Mutating a nanobody against a nuclear transport factor 2 family protein

The target, a nuclear transport factor 2 family protein from Micromonosporaceae: MTSGDMPRPLSDIERGVIARLLAVPFPGHGELRAQLPFATVDGQCSCGCATVNIVVDHAAAPAPVLSGAPVSADISDGEFYAGVVLLVDGEGYLSCLEVYSIGDEPVRRFPPVEQINARPQR

The starting nanobody (VHH): QVQLVESGGGLVQPGGSLRLSCAASGFTFSDYAMNWVRQPPGKGLEWVSGIHGKTDFTVYADSVEGRFTIIRDNDKKMVYLQMTSLKTEDTAVYYCAKDRHPHFGRRLSELDHEGQGTQVTVSS

Structure prediction before any mutation:
Amino acid sequence: MTSGDMPRPLSDIERGVIARLLAVPFPGHGELRAQLPFATVDGQCSCGCATVNIVVDHAAAPAPVLSGAPVSADISDGEFYAGVVLLVDGEGYLSCLEVYSIGDEPVRRFPPVEQINARPQR
Amino acid sequence: QVQLVESGGGLVQPGGSLRLSCAASGFTFSDYAMNWVRQPPGKGLEWVSGIHGKTDFTVYADSVEGRFTIIRDNDKKMVYLQMTSLKTEDTAVYYCAKDRHPHFGRRLSELDHEGQGTQVTVSS
Repeated sequence: MTSGDMPRPLSDIERGVIARLLAVPFPGHGELRAQLPFATVDGQCSCGCATVNIVVDHAAAPAPVLSGAPVSADISDGEFYAGVVLLVDGEGYLSCLEVYSIGDEPVRRFPPVEQINARPQR
Repeated sequence: QVQLVESGGGLVQPGGSLRLSCAASGFTFSDYAMNWVRQPPGKGLEWVSGIHGKTDFTVYADSVEGRFTIIRDNDKKMVYLQMTSLKTEDTAVYYCAKDRHPHFGRRLSELDHEGQGTQVTVSS
């Protein structure tokens, strides 16, 4: 991860993707949504993919999640699959929005939220 | 310095089960995603499954989803592949592989698969 122009606000697309994921009901999703106004990006993947590290000001309440990866979504676009997963640290705070692929190229931009089909990780 | 040692392969009938093991050393194990990849006879490598280092997030190739389970134990620096409902198409040398990135990078060219692998043969 690089930290060049950090910290920075979440971008509109990053915020939209997280909001879509947090619309799925799972333990702690409401608390995580309440963390968004306190969240900033403090790192981005050096591999060129859109994955970002998130830091939340602890003035926000921690979330009682059951998993460090409580929600994810698949992205089906053509021949290759990509996915997003929302990560939460051991203290209950948003820590990463990760994008991954099972193809030969990193996913350099988050997809439009309409392509995200979110599900709880359990 | 990175060492990955696979074991647990063997000959099994279709419908059978096997559990593969991978012992890892020479890196901070929990900081990296770990993967299983396989090479069927006369074919190139194909990715099978991945697991995060510090979360319970897993991902599977469509061909194995529902039949294979990837498991890791960070205290023992082990990753496992529990295989069930095995098919002849699952015949391959299986390798565990370290991602070169702290997050899933998932290009086969960026996975470190340094072990000898373990042979799985599914045959009547």

The site spans target strands carrying V85, L87 and the run from E98 to S101, along with loops around C47, G68 and I102 to P106. At the start, the nanobody's CDR2 sets F57 against target V85 and Y100 and hydrogen-bonds to target E98 through H52, while its CDR3 reaches from target E98 to P106. Residues are numbered sequentially along each chain, not by an antibody scheme. All structures and binding outcomes here are a model's predictions, not measurements.

1. H52N+T58Y ranks far worse than the starting design. Binder H52 had rested against target L87 and hydrogen-bonded to E98, while binder T58 only grazed target Q121. The model cannot place the variant with confidence. The shorter asparagine may fail to reach the glutamate, but the bulky tyrosine could also be responsible.

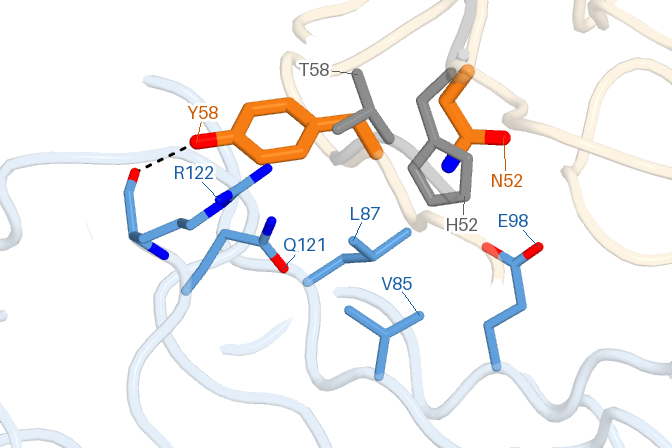
H52N+T58Y near target L87, E98 and Q121, with old side chains in gray, new ones in orange and target residues in blue. The close-ups each come from a single predicted structure, whose polar contacts are dashed; the text follows the consensus of the predictions, so the two can differ.

2. T55L+D56P+F57N is a far poorer predicted binder than the start. Binder T55 had touched target G68, D56 had hydrogen-bonded to target S67, and F57 had covered target A69, S72, V85 and Y100. No reliable pose emerges. Taking an aromatic ring off that largely hydrophobic patch is a plausible cost, and proline may also distort the loop.

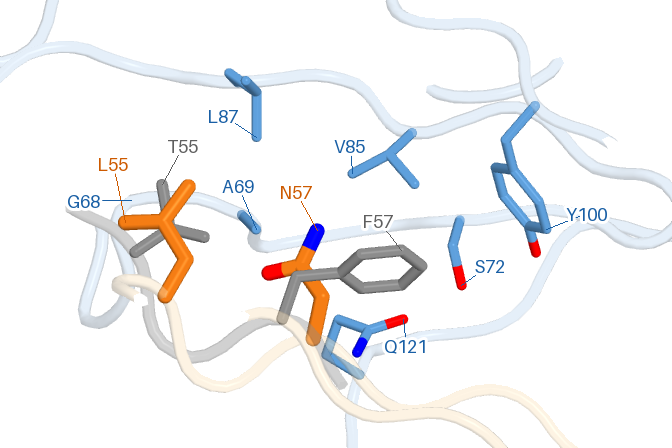
F57N and T55L with target G68, A69, V85 and Y100.

3. With T55V+R106M, the modelled interface improves, making this the running best. Valine replaces threonine's hydroxyl with a methyl group and extends its contact from target G68 to A69 and L87. Binder R106 had only brushed target S101 and G103, whereas methionine forms backbone hydrogen bonds with both and lies against target I102. These gains apparently outweigh the lost contacts of binder H52, D56 and F57 with target L87, S67 and A69, respectively, though neither mutation can be credited alone.

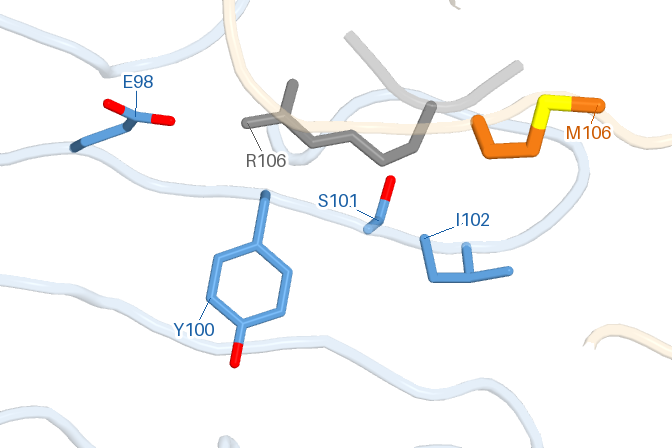
R106M beside target Y100, S101 and I102.

4. M106R+E110Y ranks worse than the running best. The restored arginine forms a salt bridge with target E98 and touches Y100, but gives up target I102 and the backbone bonds. Binder V55 also loses target L87, and binder position 110 makes no lasting contact either way. Backbone pairing may be worth more here than a salt bridge, although an indirect effect of the tyrosine remains possible.

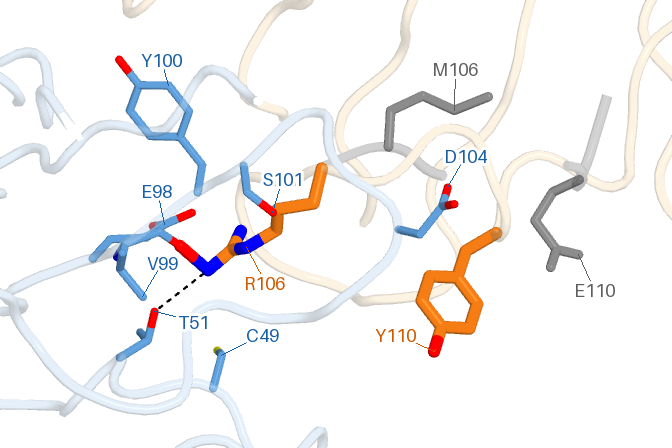
M106R+E110Y with target E98, Y100, S101 and D104.

5. By the model, F57I+R107Y is far less likely to bind. Binder F57 had spanned target S72, V85, Y100 and Q121, while binder R107 only skimmed target G103 and D104. The variant's placement is uncertain, so its contacts cannot be read. Isoleucine is hydrophobic, but may be a poor substitute for a broad, flat ring.

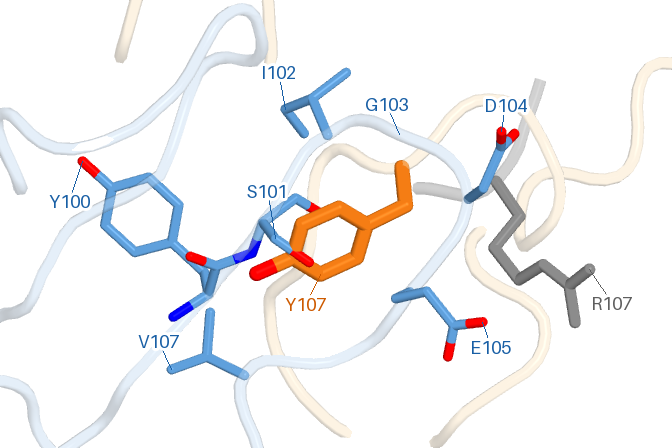
R107Y, with the variant laid onto the earlier design's pose, near target G103, D104 and E105.

6. H52R+V55Y+M106R ranks far worse. The model finds no dependable pose after changes to the residues that held target E98, the G68, A69 and L87 patch, and the S101 to G103 backbone. All the replacements are larger, so crowding is a possible cause.

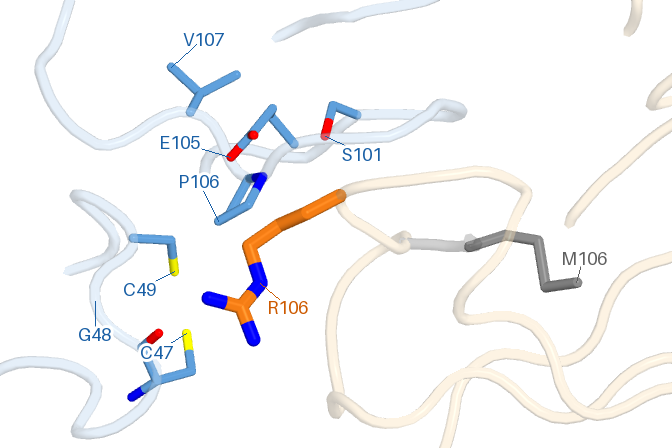
M106R, with the variant laid onto the earlier design's pose, near target C47, C49, S101 and P106.

7. The modelled interface deteriorates sharply with F57L+T58D+G105K. Of the phenylalanine's target partners, leucine keeps only Y100, and neither new charged residue finds a stable contact. The pose shifts: binder V59 gains target I102, but H101 leaves target C47 and M106 loses its backbone bonds. This again suggests that the ring matters, though the added charges could also drive the shift.

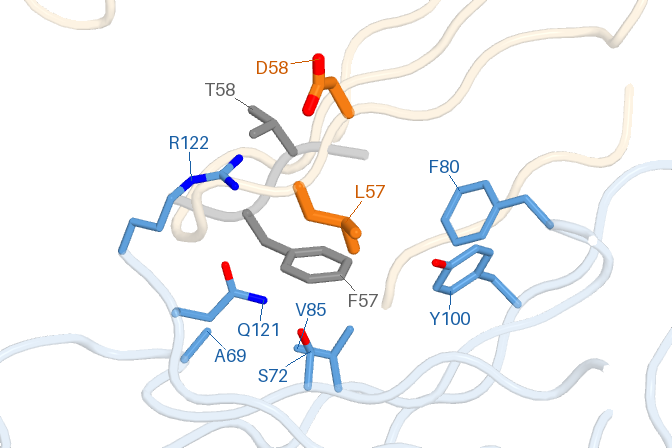
F57L and T58D among target S72, V85, Y100 and Q121.

8. H101Q+F104L+M106I is a better predicted binder and becomes the running best. Glutamine keeps the contact with target C47, leucine with target Y100, and isoleucine with target I102 and the backbone of G103. Backbone hydrogen bonds to target E98 and S101 actually disappear, so the contacts do not explain the gain.

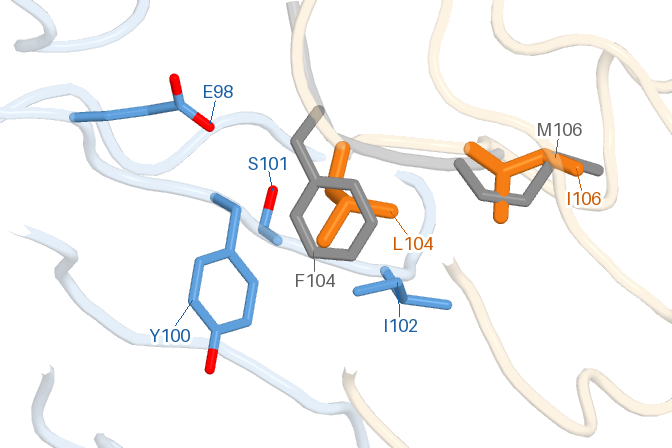
M106I and F104L alongside target E98, Y100 and I102.

9. V55P+L104F+I106R ranks far worse than the new running best. Proline loses valine's hold on target G68, A69 and L87, and arginine makes only glancing contact with target S101 to G103. Binder Q101, R107 and S109 lose contacts too. Phenylalanine still meets target Y100, as it did in earlier designs, so the other mutations are the likelier causes.

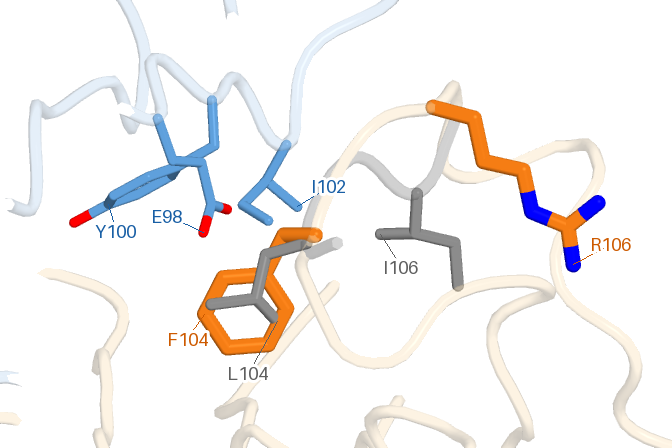
L104F and I106R with target E98, Y100 and I102.

10. V55T+Q101H ranks about the same, and the running best stays. Threonine touches only target G68, histidine scarcely reaches target C47, and binder R107 leaves target G103. In exchange, binder H52 regains target L87 and D56 bonds to target S67 again. Both mutations restore starting residues, which hints that the earlier gains owe more to binder positions 104 and 106.

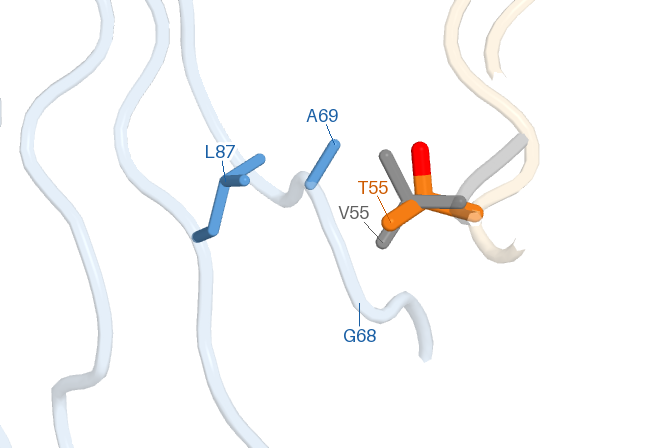
V55T next to target G68, A69 and L87.

11. L104K+S109H makes a much poorer predicted binder. Leucine had leaned on target Y100, but lysine finds no consistent partner. Histidine touches target D104 without serine's hydrogen bonds, and binder Q101 and R107 also shed contacts. Losing both hydrophobic contact and hydrogen bonding probably loosens CDR3.

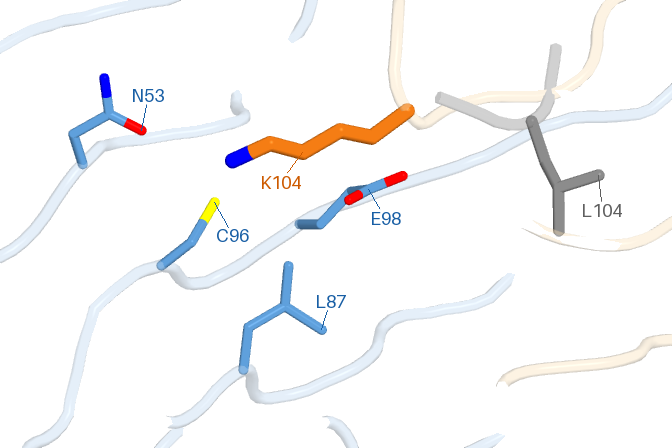
L104K, with the old binder laid onto the new pose, near target L87, C96 and E98.

12. The model rates V55L+I106F far less likely to bind. Valine had fitted against target G68, A69 and L87, and isoleucine against target I102, but the variant has no trustworthy pose. Both replacements remain hydrophobic, so size or shape is the likely problem at one or both positions.

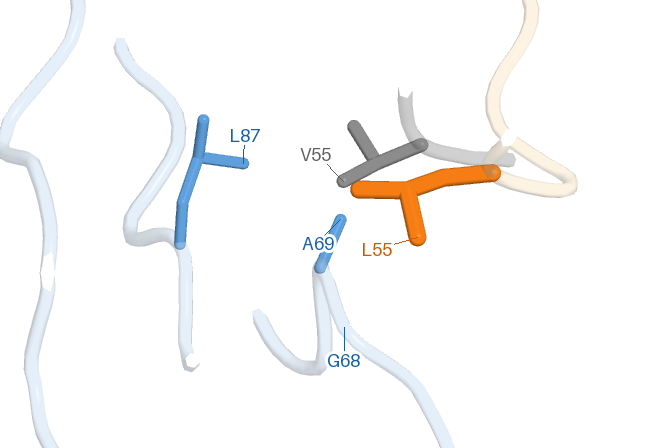
V55L facing target G68, A69 and L87.

13. With G105S+R107T, the modelled interface improves greatly, and both mutations join the running best. Glycine had hardly reached target S101, while arginine lay across target G103, D104 and P106. Now serine and threonine both pair their backbones with target S101, and threonine nestles against target E105 and P106. Binder I106 gains target Y100, L108 pairs with the backbone of target G103, and S109 trades its earlier bonds with target D104 for a bond to that residue's backbone. Together, the small polar side chains seem to let CDR3 lie along the target like an extra strand.

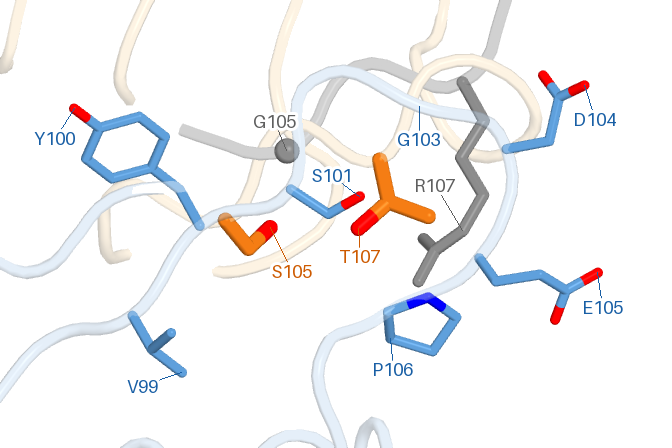
G105S+R107T along target S101, G103, E105 and P106.

14. V55L+Q101L ranks far worse than that design. Binder V55 had contacted target G68, A69 and L87, and binder Q101 had touched target C45 and C47. The model cannot settle on a pose. Every variant with leucine at 55 has fared this way, suggesting limited room, though other mutations always accompany it.

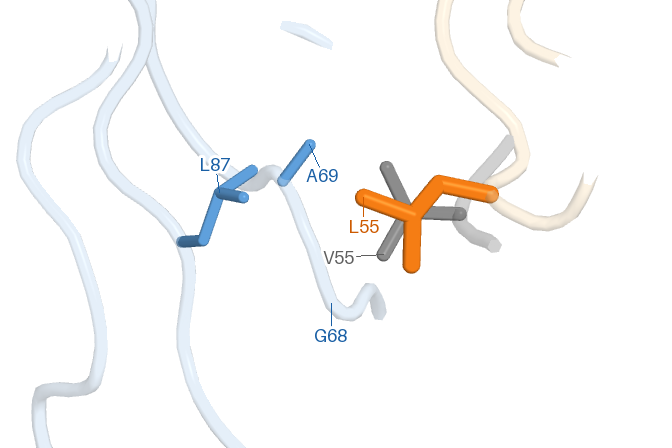
V55L with target G68, A69 and L87.

15. H103N+L104K+T107M is a far poorer predicted binder. Asparagine keeps target C45 but loses T51 and E98. Lysine touches target E98, yet lacks leucine's backbone bond to it and its contact with target Y100. Methionine retains only target P106, and binder S105 also loses its bond to target S101. The strand-like pairing appears to unravel, though no single mutation can be blamed.

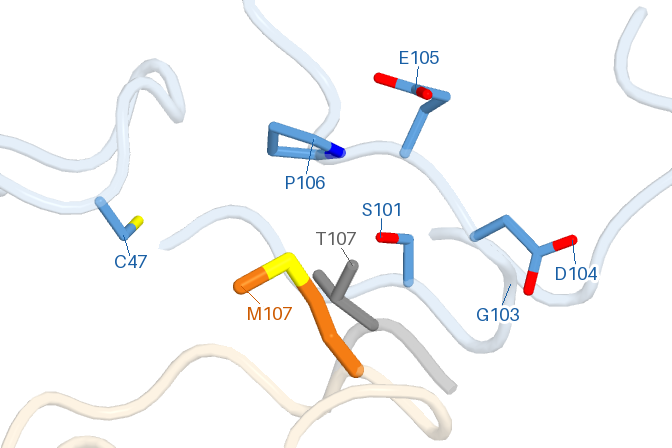
T107M near target S101, E105 and P106.

The overall best is variant 13, which carries T55V+H101Q+F104L+G105S+R106I+R107T relative to the start. It ranks far better than the starting design, and its interface is predicted with confidence.

Its sequence: QVQLVESGGGLVQPGGSLRLSCAASGFTFSDYAMNWVRQPPGKGLEWVSGIHGKVDFTVYADSVEGRFTIIRDNDKKMVYLQMTSLKTEDTAVYYCAKDRQPHLSITLSELDHEGQGTQVTVSS

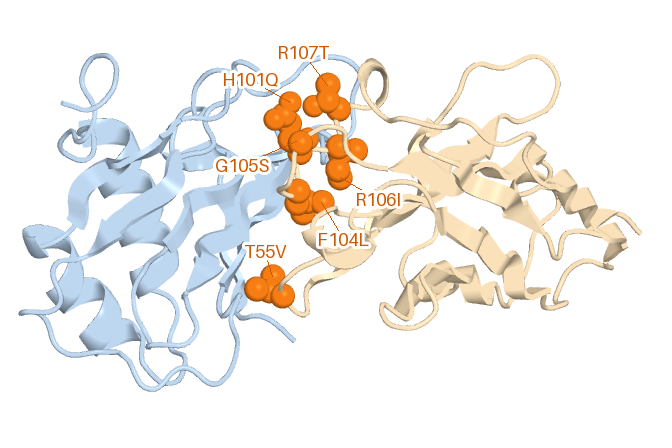
The whole final complex, with the target in pale blue, the binder in pale orange and side chains that differ from the start as orange spheres.

Against this target, the predictions favor a CDR3 that hydrogen-bonds along the backbone from target S101 to D104. Small polar residues at binder positions 105 and 107, tested as a pair, suit this arrangement, with S109 bonding at its end. Medium-sized hydrophobic residues at binder 104 and 106 cover target Y100 and I102, while binder Q101 and H103 meet the target loop containing C45 and C47.

In CDR2, the predictions favor an aromatic F57 over target V85 and Y100, a histidine at 52 bonding to target E98, and a compact, beta-branched valine or threonine at 55. Binder W47 and V59 add hydrophobic contact, and E65 forms a salt bridge with target R122, but these positions are untested. The changes to avoid, all inferred from combined mutations, are leucine, tyrosine or proline at binder 55, loss of the ring at 57, lysine at 104, and arginine or phenylalanine at 106.